# Nanobody mutations at the interface with a Clostridium DUF3785 protein

The starting design is a 116-residue nanobody that meets its target, a DUF3785 domain-containing protein from Clostridium, with all three CDRs and part of its framework. All structures and binding outcomes here are computational predictions, untested by experiment.

Target: MIYKFKFEDKEYTLEEENLEYFANDENEELQEFDTEKVLELLSNSNEAEFQNAYYESCCSNCRAGKEEKKKVFDFLEFYFYAYGKNNKFITSSIDNQYDKKSFTRLNREGIVDKSYLVTVIVCKNCGMYSIEVEEFEL

Starting binder: QVQLVESGGGLVQPGGRLRLSCAASGFKSNNFPMQWYRQSPGTERELVAAILGSGSFIDYGDSVKGRFTISRDNAKTTVYLEMNSLKPEDTATYYCSAYKQKEHYWGRGTQVTVSS

Folding the sequences together gives this model.
Amino acid sequence: MIYKFKFEDKEYTLEEENLEYFANDENEELQEFDTEKVLELLSNSNEAEFQNAYYESCCSNCRAGKEEKKKVFDFLEFYFYAYGKNNKFITSSIDNQYDKKSFTRLNREGIVDKSYLVTVIVCKNCGMYSIEVEEFEL
Amino acid sequence: QVQLVESGGGLVQPGGRLRLSCAASGFKSNNFPMQWYRQSPGTERELVAAILGSGSFIDYGDSVKGRFTISRDNAKTTVYLEMNSLKPEDTATYYCSAYKQKEHYWGRGTQVTVSS
């Protein structure tokens, strides 16, 4: 699966080959939720809006900004929710399956029991990206 | 220095309305998750509303859905909570929260009291 987007006239391609890491929640791991699922959700949604983000460590792949001795380094970020039941992925805030019902609505209906914040982090220079999944109590 | 400052709380009669604001400063970007929580003495903090940077991913606590509206103005790095049809059970300290790079940042809170 491949996902492409533009930011400030530069095209970024997210695919298996340029993933740096996928970090699932260590205690409440979301099963059936991997990089391929994230790329599928992004590709099927028109709601992804990446924004500038600034980190204290450089990109591990290209190290852009390190030679200039910068103190903050340029990335892009996009946040969305993933919803699970019994530690398995059910749906997401960027998934159209449930007519964009909120977590609290889906939880009341017994469809999901846990929410996760998903963070997609992209190096602005080389396009290497990472995905972080963390339980996020709504 | 990162800072979250809530304003707009006060005393209001049942059925009344209030608008809370949370101004964020010291952040280098403005696309991070932001939330409103509330807490009454002796209770656990509860979610009131949550909004992501795009403004499209909004969630409400069941007790406020249909009465409260969260919104954000990214140019000012400010999030709002419009509270309508207020009830005595909405009485609480309301806290603004931002989540960025695995850290929660909290405001000092603003008191909302709904009583006759």
């Amino acid at each position: 699966m491949i996902y492409k987007f533009k930011f400030e006239d530069k095209e970024y391609t997210l695919e298996e080959e340029n993933l740096e890491y996928f970090a699932n929640d260590e205690n409440e791991e979301l099963q059936e939720f991997d990089t391929e699922k994230v790329l599928e959700l992004l590709s099927n949604s028109n709601e992804a809006e990446f924004q500038n983000a600034y980190y204290e460590s450089c990109c591990s792949n290209c190290r852009a900004g390190k030679e200039e001795k910068k103190k903050v380094f340029d990335f892009l970020e996009f946040y969305f929710y993933a919803y699970g039941k019994n530690n398995k992925f059910i749906t997401s805030s960027i998934d159209n399956q449930y007519d964009k019902k909120s977590f609290t609505r889906l939880n009341r209906e017994g469809i999901v029991d846990k929410s996760y914040l998903v963070t997609v982090i992209v190096c602005k220079n080389c396009g290497m990206y990472s995905i972080e999944v963390e339980e996020f109590e709504l | 220095q990162v800072q979250l400052v809530e304003s707009g709380g006060g005393l209001v009669q049942p059925g009344g309305r209030l608008r809370l604001s949370c101004a964020a400063s010291g952040f280098k970007s403005n696309n991070f998750p932001m939330q409103w929580y509330r807490q009454s003495p002796g209770t656990e903090r509860e979610l009131v509303a949550a909004i992501l940077g795009s403004g499209s991913f909004i969630d409400y606590g069941d007790s406020v859905k249909g009465r409260f509206t969260i919104s954000r103005d990214n140019a000012k790095t400010t999030v709002y909570l419009e509270m309508n049809s207020l009830k005595p059970e909405d009485t609480a300290t309301y806290y603004c929260s931002a989540y960025k790079q695995k850290e929660h940042y909290w405001g000092r809170g603003t008191q909302v009291t709904v009583s006759s």

Numbering runs sequentially along each chain, without an antibody scheme. Binder P33, L52 and Y99 cover a strand surface that includes target Y79, Y81 and L117, and Y99 also hydrogen-bonds to target E134. Binder D59 and Y60 form hydrogen bonds at the helix carrying target F103 and T104, while binder Q35, Y37 and L47 meet the target's tail, F136 to L138.

## 1. F57V+Q101I

In the F57V+Q101I variant, the predicted interaction is greatly weakened. Binder F57, in CDR2, originally rests against target E47, F78, S93 and I94, whereas binder Q101 has no stable partner. Valine may be too short to replace the ring, but the variant cannot be placed reliably on the target and neither mutation is isolated.

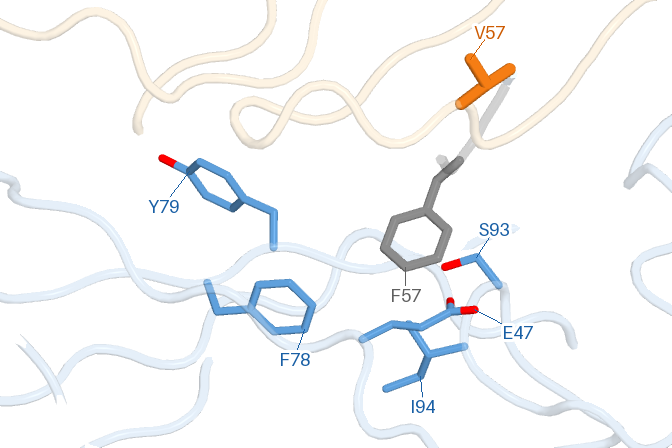
F57V near target E47, F78, S93 and I94, with the old side chain gray, the new one orange and target residues blue. Dashes in these pictures mark polar contacts in a single prediction; the description keeps to bonds found in a majority of the models.

## 2. P33Y

For P33Y, predicted binding is much lower. The compact CDR1 proline lies against target Y79 and L117, and with tyrosine no dependable binding mode emerges. The larger ring probably crowds this site, or the loop may need proline's rigidity.

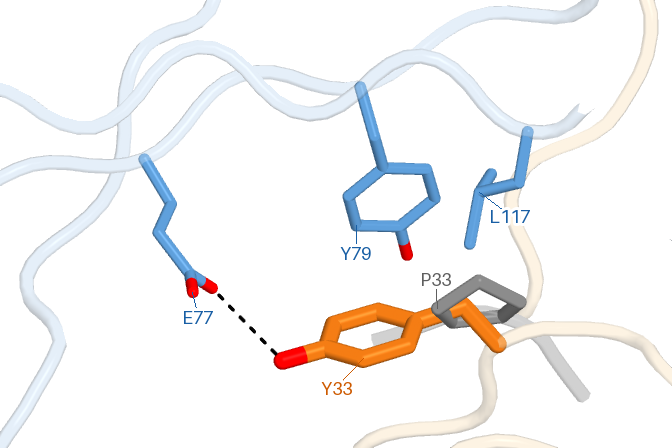
P33Y beside target E77, Y79 and L117.

## 3. F57Y

Once F57Y is introduced, the binder is predicted to be neither tighter nor weaker. The ring keeps target S93, trades its other partners for Y81, and hydrogen-bonds to target Y83 and the F103 backbone. Binder K100 also gains a salt bridge to target E77. The new bonds may only offset the lost packing, and the starting design remains the running best.

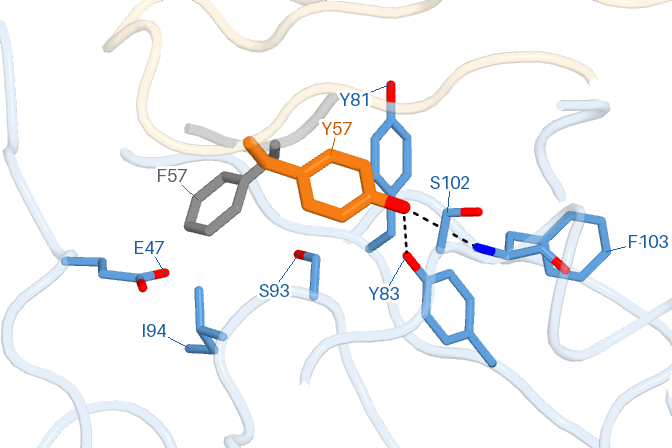
F57Y with target Y81, Y83, S93 and F103.

## 4. F57Y+D59T+Q101Y+K102S

The prediction for F57Y+D59T+Q101Y+K102S is sharply reduced binding. The complex is too uncertain to assign contacts. Since F57Y alone is tolerated, suspicion falls on the other mutations or their combination. D59T removes a carboxylate that hydrogen-bonds to target F103 and T104, making it a plausible but unproven cause.

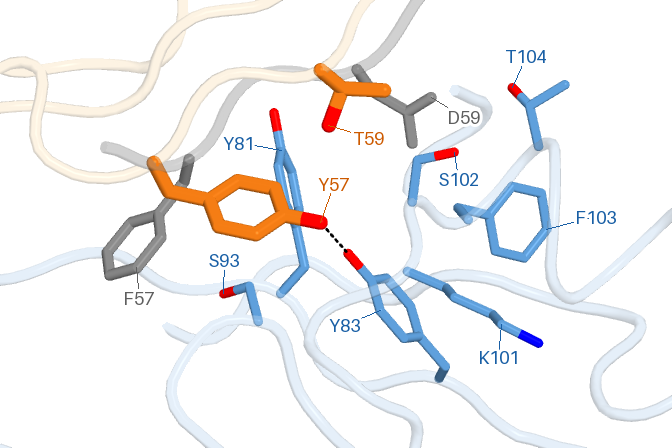
F57Y and D59T near target Y81, S102, F103 and T104.

## 5. K28W+Q35H+D59T+Q101V

Modelled binding strength for K28W+Q35H+D59T+Q101V is far below that of the running best. Again, no credible complex forms. The mutations alter binder K28, which grazes target Y54 and V72, and binder Q35, which touches target F136. D59T and a replacement of Q101 both recur from step 4, so the blame cannot be assigned.

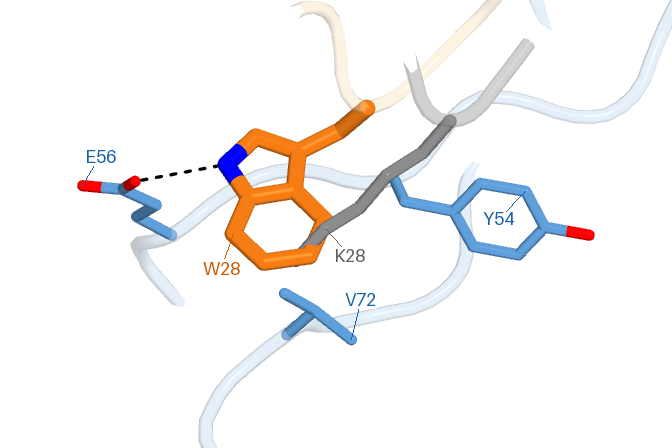
K28W near target Y54, E56 and V72.

## 6. F57I+K102R

As a result of F57I+K102R, predicted affinity is lost. In CDR3, binder K102 only brushes target E134, while arginine forms salt bridges to both E132 and E134. Binder I57, however, holds none of the phenylalanine's contacts. Losing the ring plausibly outweighs the improved charge pairing.

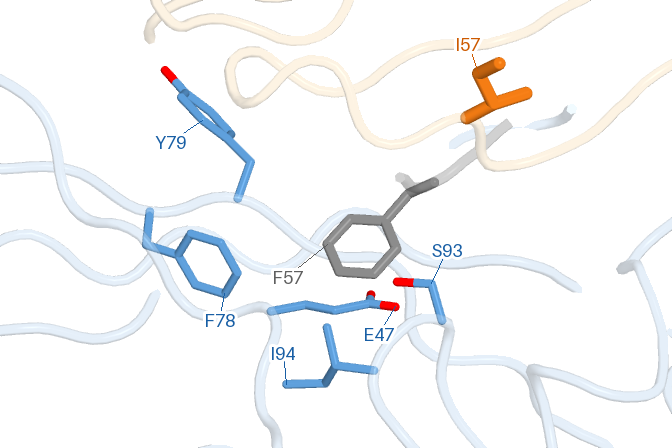
F57I near target E47, F78, S93 and I94.

## 7. K28M+A50W+F57Y+Q101M

In the K28M+A50W+F57Y+Q101M variant, the modelled interaction is weakened. Binder M28 settles against target Y54, and binder W50 presses on target Y81 and L138, which alanine hardly reaches. Binder Y57 touches target Y81 and S93, while M101 finds no partner. Binder Y37 and D59 lose hydrogen bonds to the backbone of target E137 and F103, respectively, perhaps because the tryptophan wedges the surfaces apart.

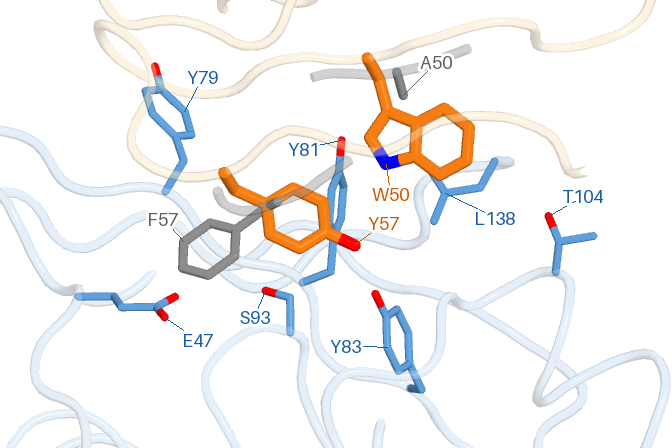
F57Y and A50W with target Y81, S93, T104 and L138.

## 8. K28Y

For K28Y, predicted binding is higher. Lysine makes only glancing contact with target Y54 and V72, whereas tyrosine lies firmly against both. A broad ring probably covers this aromatic and aliphatic patch better than a flexible, charged chain. K28Y is carried forward in the new running best.

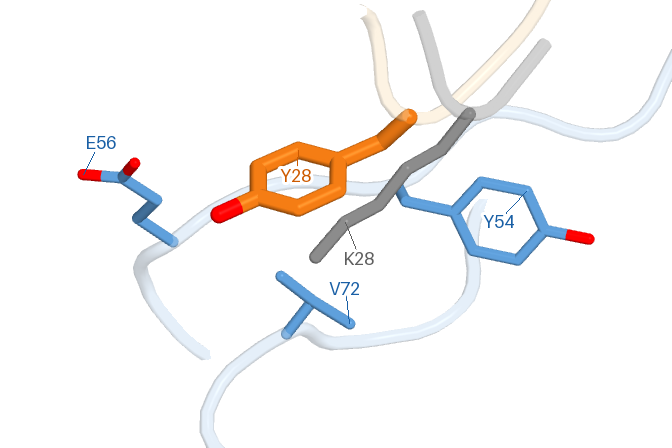
K28Y with target Y54, E56 and V72.

## 9. K102R+H104V

Once K102R+H104V is introduced, the design is expected to bind more tightly. Binder K102 touches target E134 in the running best, and arginine adds a salt bridge to it and contact with E132. Binder V104 largely gives up the histidine's contact with target F136. Elsewhere, binder Y99 gains target Y79, while binder F57 leaves target E47, F78 and I94. Charge pairing is a likely contributor, although the mutations are not separated. Both are kept.

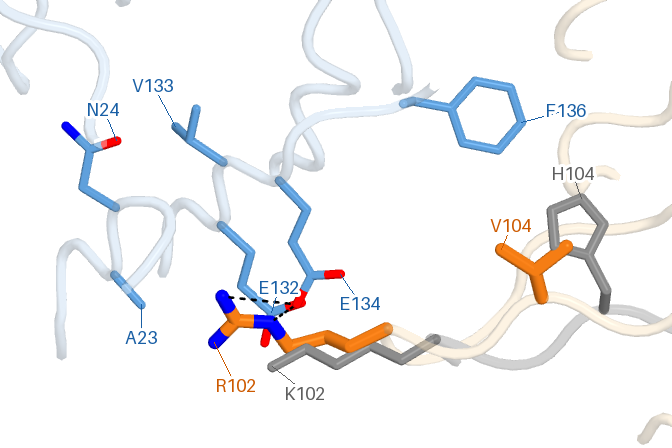
K102R and H104V with target E132, E134 and F136.

## 10. Y99T+R102N

The prediction for Y99T+R102N is a large drop in binding. Binder T99 still touches target L117 and F136 but loses the contact with Y79 and the hydrogen bond to E134. Binder N102 reaches target E134 without a salt bridge and no longer meets E132. Binder S29 also loses its hydrogen bond to the target Y54 backbone. Stripping both polar links from target E134 probably explains part of the drop.

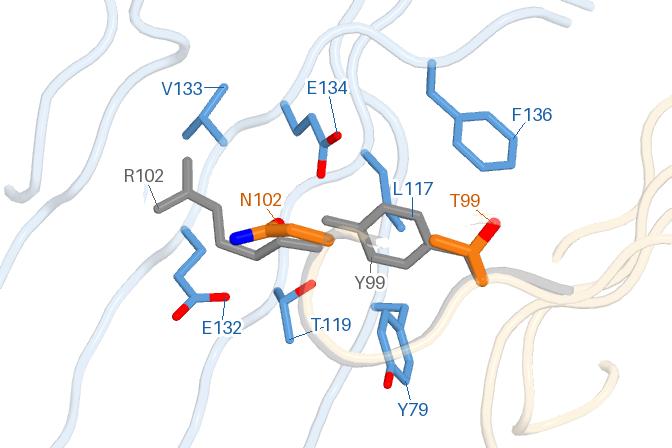
Y99T and R102N with target Y79, L117, E132, E134 and F136.

## 11. Y28L+S29N+K100E+E103Q

Computed binding strength for Y28L+S29N+K100E+E103Q is higher than for the running best. Binder Y28, by now against target V72 and hydrogen-bonded to E56, gives way to a leucine nestled among target Y54, Y55 and V72. Binder N29 keeps serine's hydrogen bond to the target Y54 backbone and adds packing with A53 and Y54. K100E removes a salt bridge to target E77, and binder position 103 has no lasting contact before or after.

Binder N31 and Q101 gain hydrogen bonds to target Q51 and the Y54 backbone, respectively. A closer fit along this strand may explain the gain, but no single mutation can take the credit. All four are carried forward.

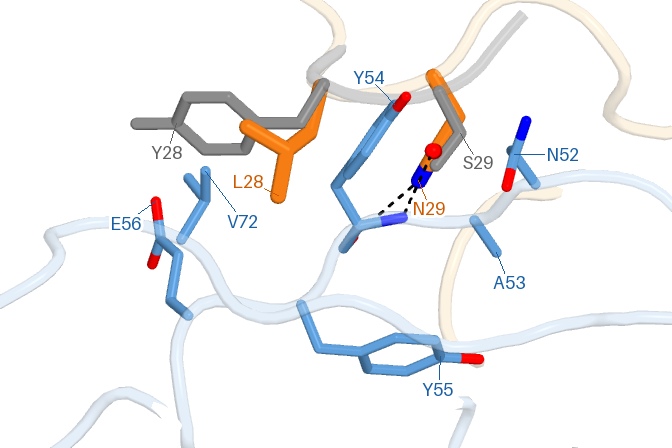
Y28L and S29N with target A53, Y54, Y55, E56 and V72.

## 12. F57P

As a result of F57P, predicted affinity falls. Binder F57 now rests on target Y81, S93 and K101, and proline holds none of them. The salt bridge from binder R45 to target E137 and the hydrogen bond from binder Y60 to target T104 also disappear. Despite a few new contacts elsewhere, the result fits a preference for an aromatic ring here.

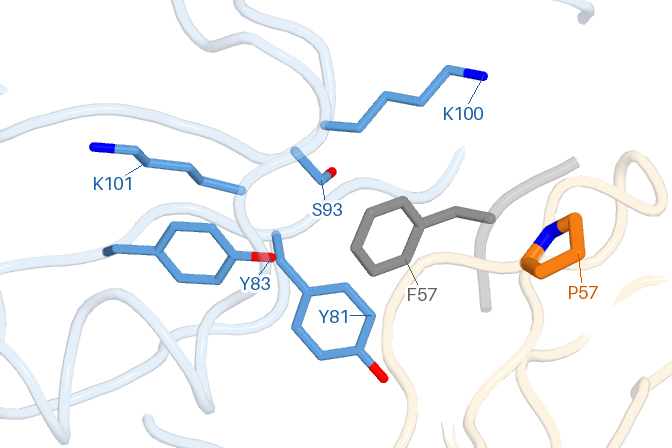
F57P near target Y81, S93 and K101.

## 13. N29Q

In the N29Q variant, the predicted interaction is weakened. Glutamine retains the packing with target A53 and Y54 and the backbone hydrogen bond, so its own contacts do not explain the result. Binder N31 loses its hydrogen bond to target Q51, suggesting that the extra methylene shifts CDR1.

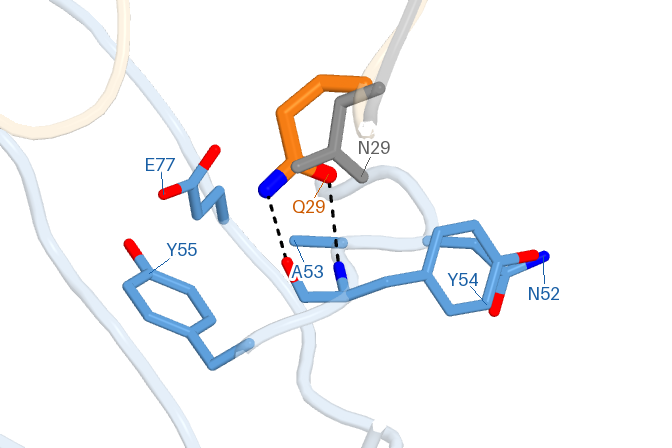
N29Q with target N52, A53, Y54 and Y55.

## 14. N29L

For N29L, computed binding is far lower. Leucine is close to asparagine in size and still touches target A53 and Y54, but its side chain cannot hydrogen-bond to the backbone. Neighboring binder L28 also loses target Y54 and Y55. The polar group appears to help seat the loop.

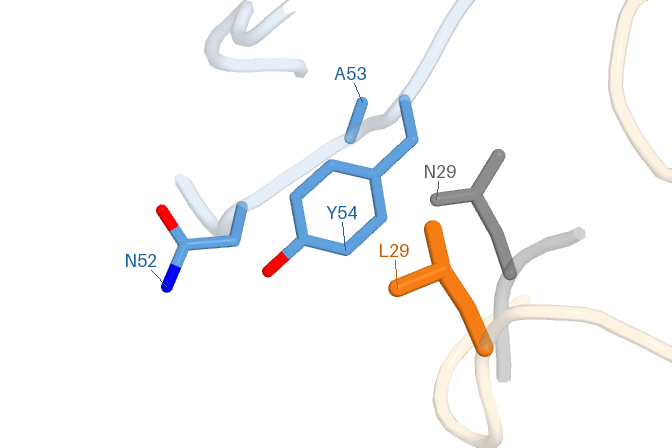
N29L with target N52, A53 and Y54.

## 15. N29W+Q35L

Once N29W+Q35L is introduced, the design is predicted to bind much more weakly. Binder W29 touches only target Y54, losing A53 and the backbone hydrogen bond. Binder L35 keeps glutamine's contact with target F136, while binder Y99 loses target Y79. The bulky tryptophan is the likelier cause, given steps 13 and 14, but Q35L may contribute.

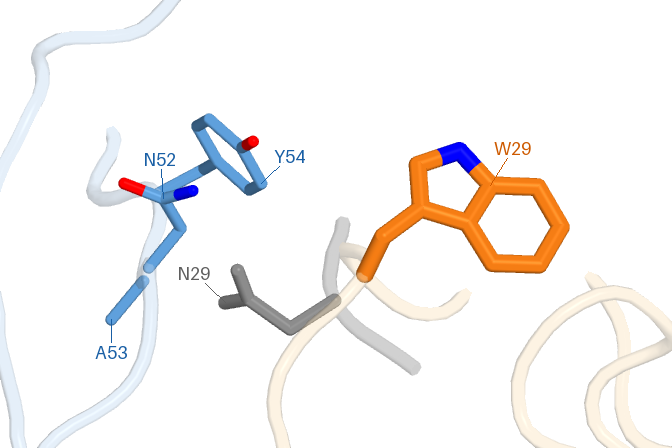
N29W with target N52, A53 and Y54.

## 16. N29H

The prediction for N29H is reduced binding. Histidine stays against target A53 and Y54 but hydrogen-bonds to target E77 instead of the Y54 backbone. Binder L28 loses target Y55 and V72, suggesting that the new bond holds the loop in a less favorable position.

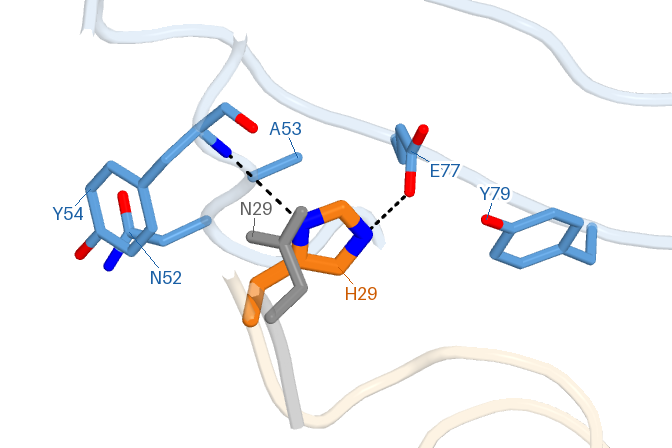
N29H with target A53, Y54 and E77.

## The final design and what the target favors

The best design overall comes from step 11. It carries K28L+S29N+K100E+K102R+E103Q+H104V relative to the start, and its predicted binding is far stronger, with a confidently modelled interface.

Final binder: QVQLVESGGGLVQPGGRLRLSCAASGFLNNNFPMQWYRQSPGTERELVAAILGSGSFIDYGDSVKGRFTISRDNAKTTVYLEMNSLKPEDTATYYCSAYEQRQVYWGRGTQVTVSS

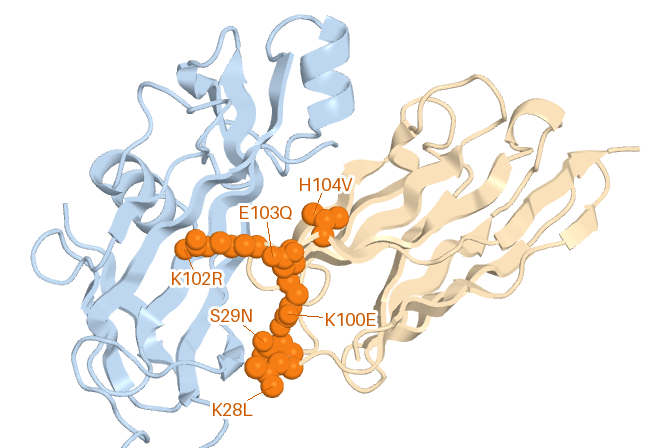
The final complex, with the target pale blue, the binder pale orange and side chains that differ from the start as orange spheres.

In CDR1, the predictions favor a hydrophobic side chain at binder position 28, such as leucine or tyrosine, against target Y54 and V72. Position 29 does best with asparagine, which is short and hydrogen-bonds to the target Y54 backbone. Longer, bulkier or nonpolar replacements all fare worse. Position 33 favors compact proline over tyrosine against target Y79 and L117.

In CDR2, the predictions favor phenylalanine or tyrosine at binder position 57 near target S93, and variants with valine, isoleucine or proline there all fall behind. In CDR3, they favor Y99 and R102, which together cover the hydrophobic strand surface and engage target E132 and E134. Binder D59 is worth retaining for its hydrogen bonds to the target helix, and added bulk at binder position 50 warrants caution, although these last four positions are changed only in combinations.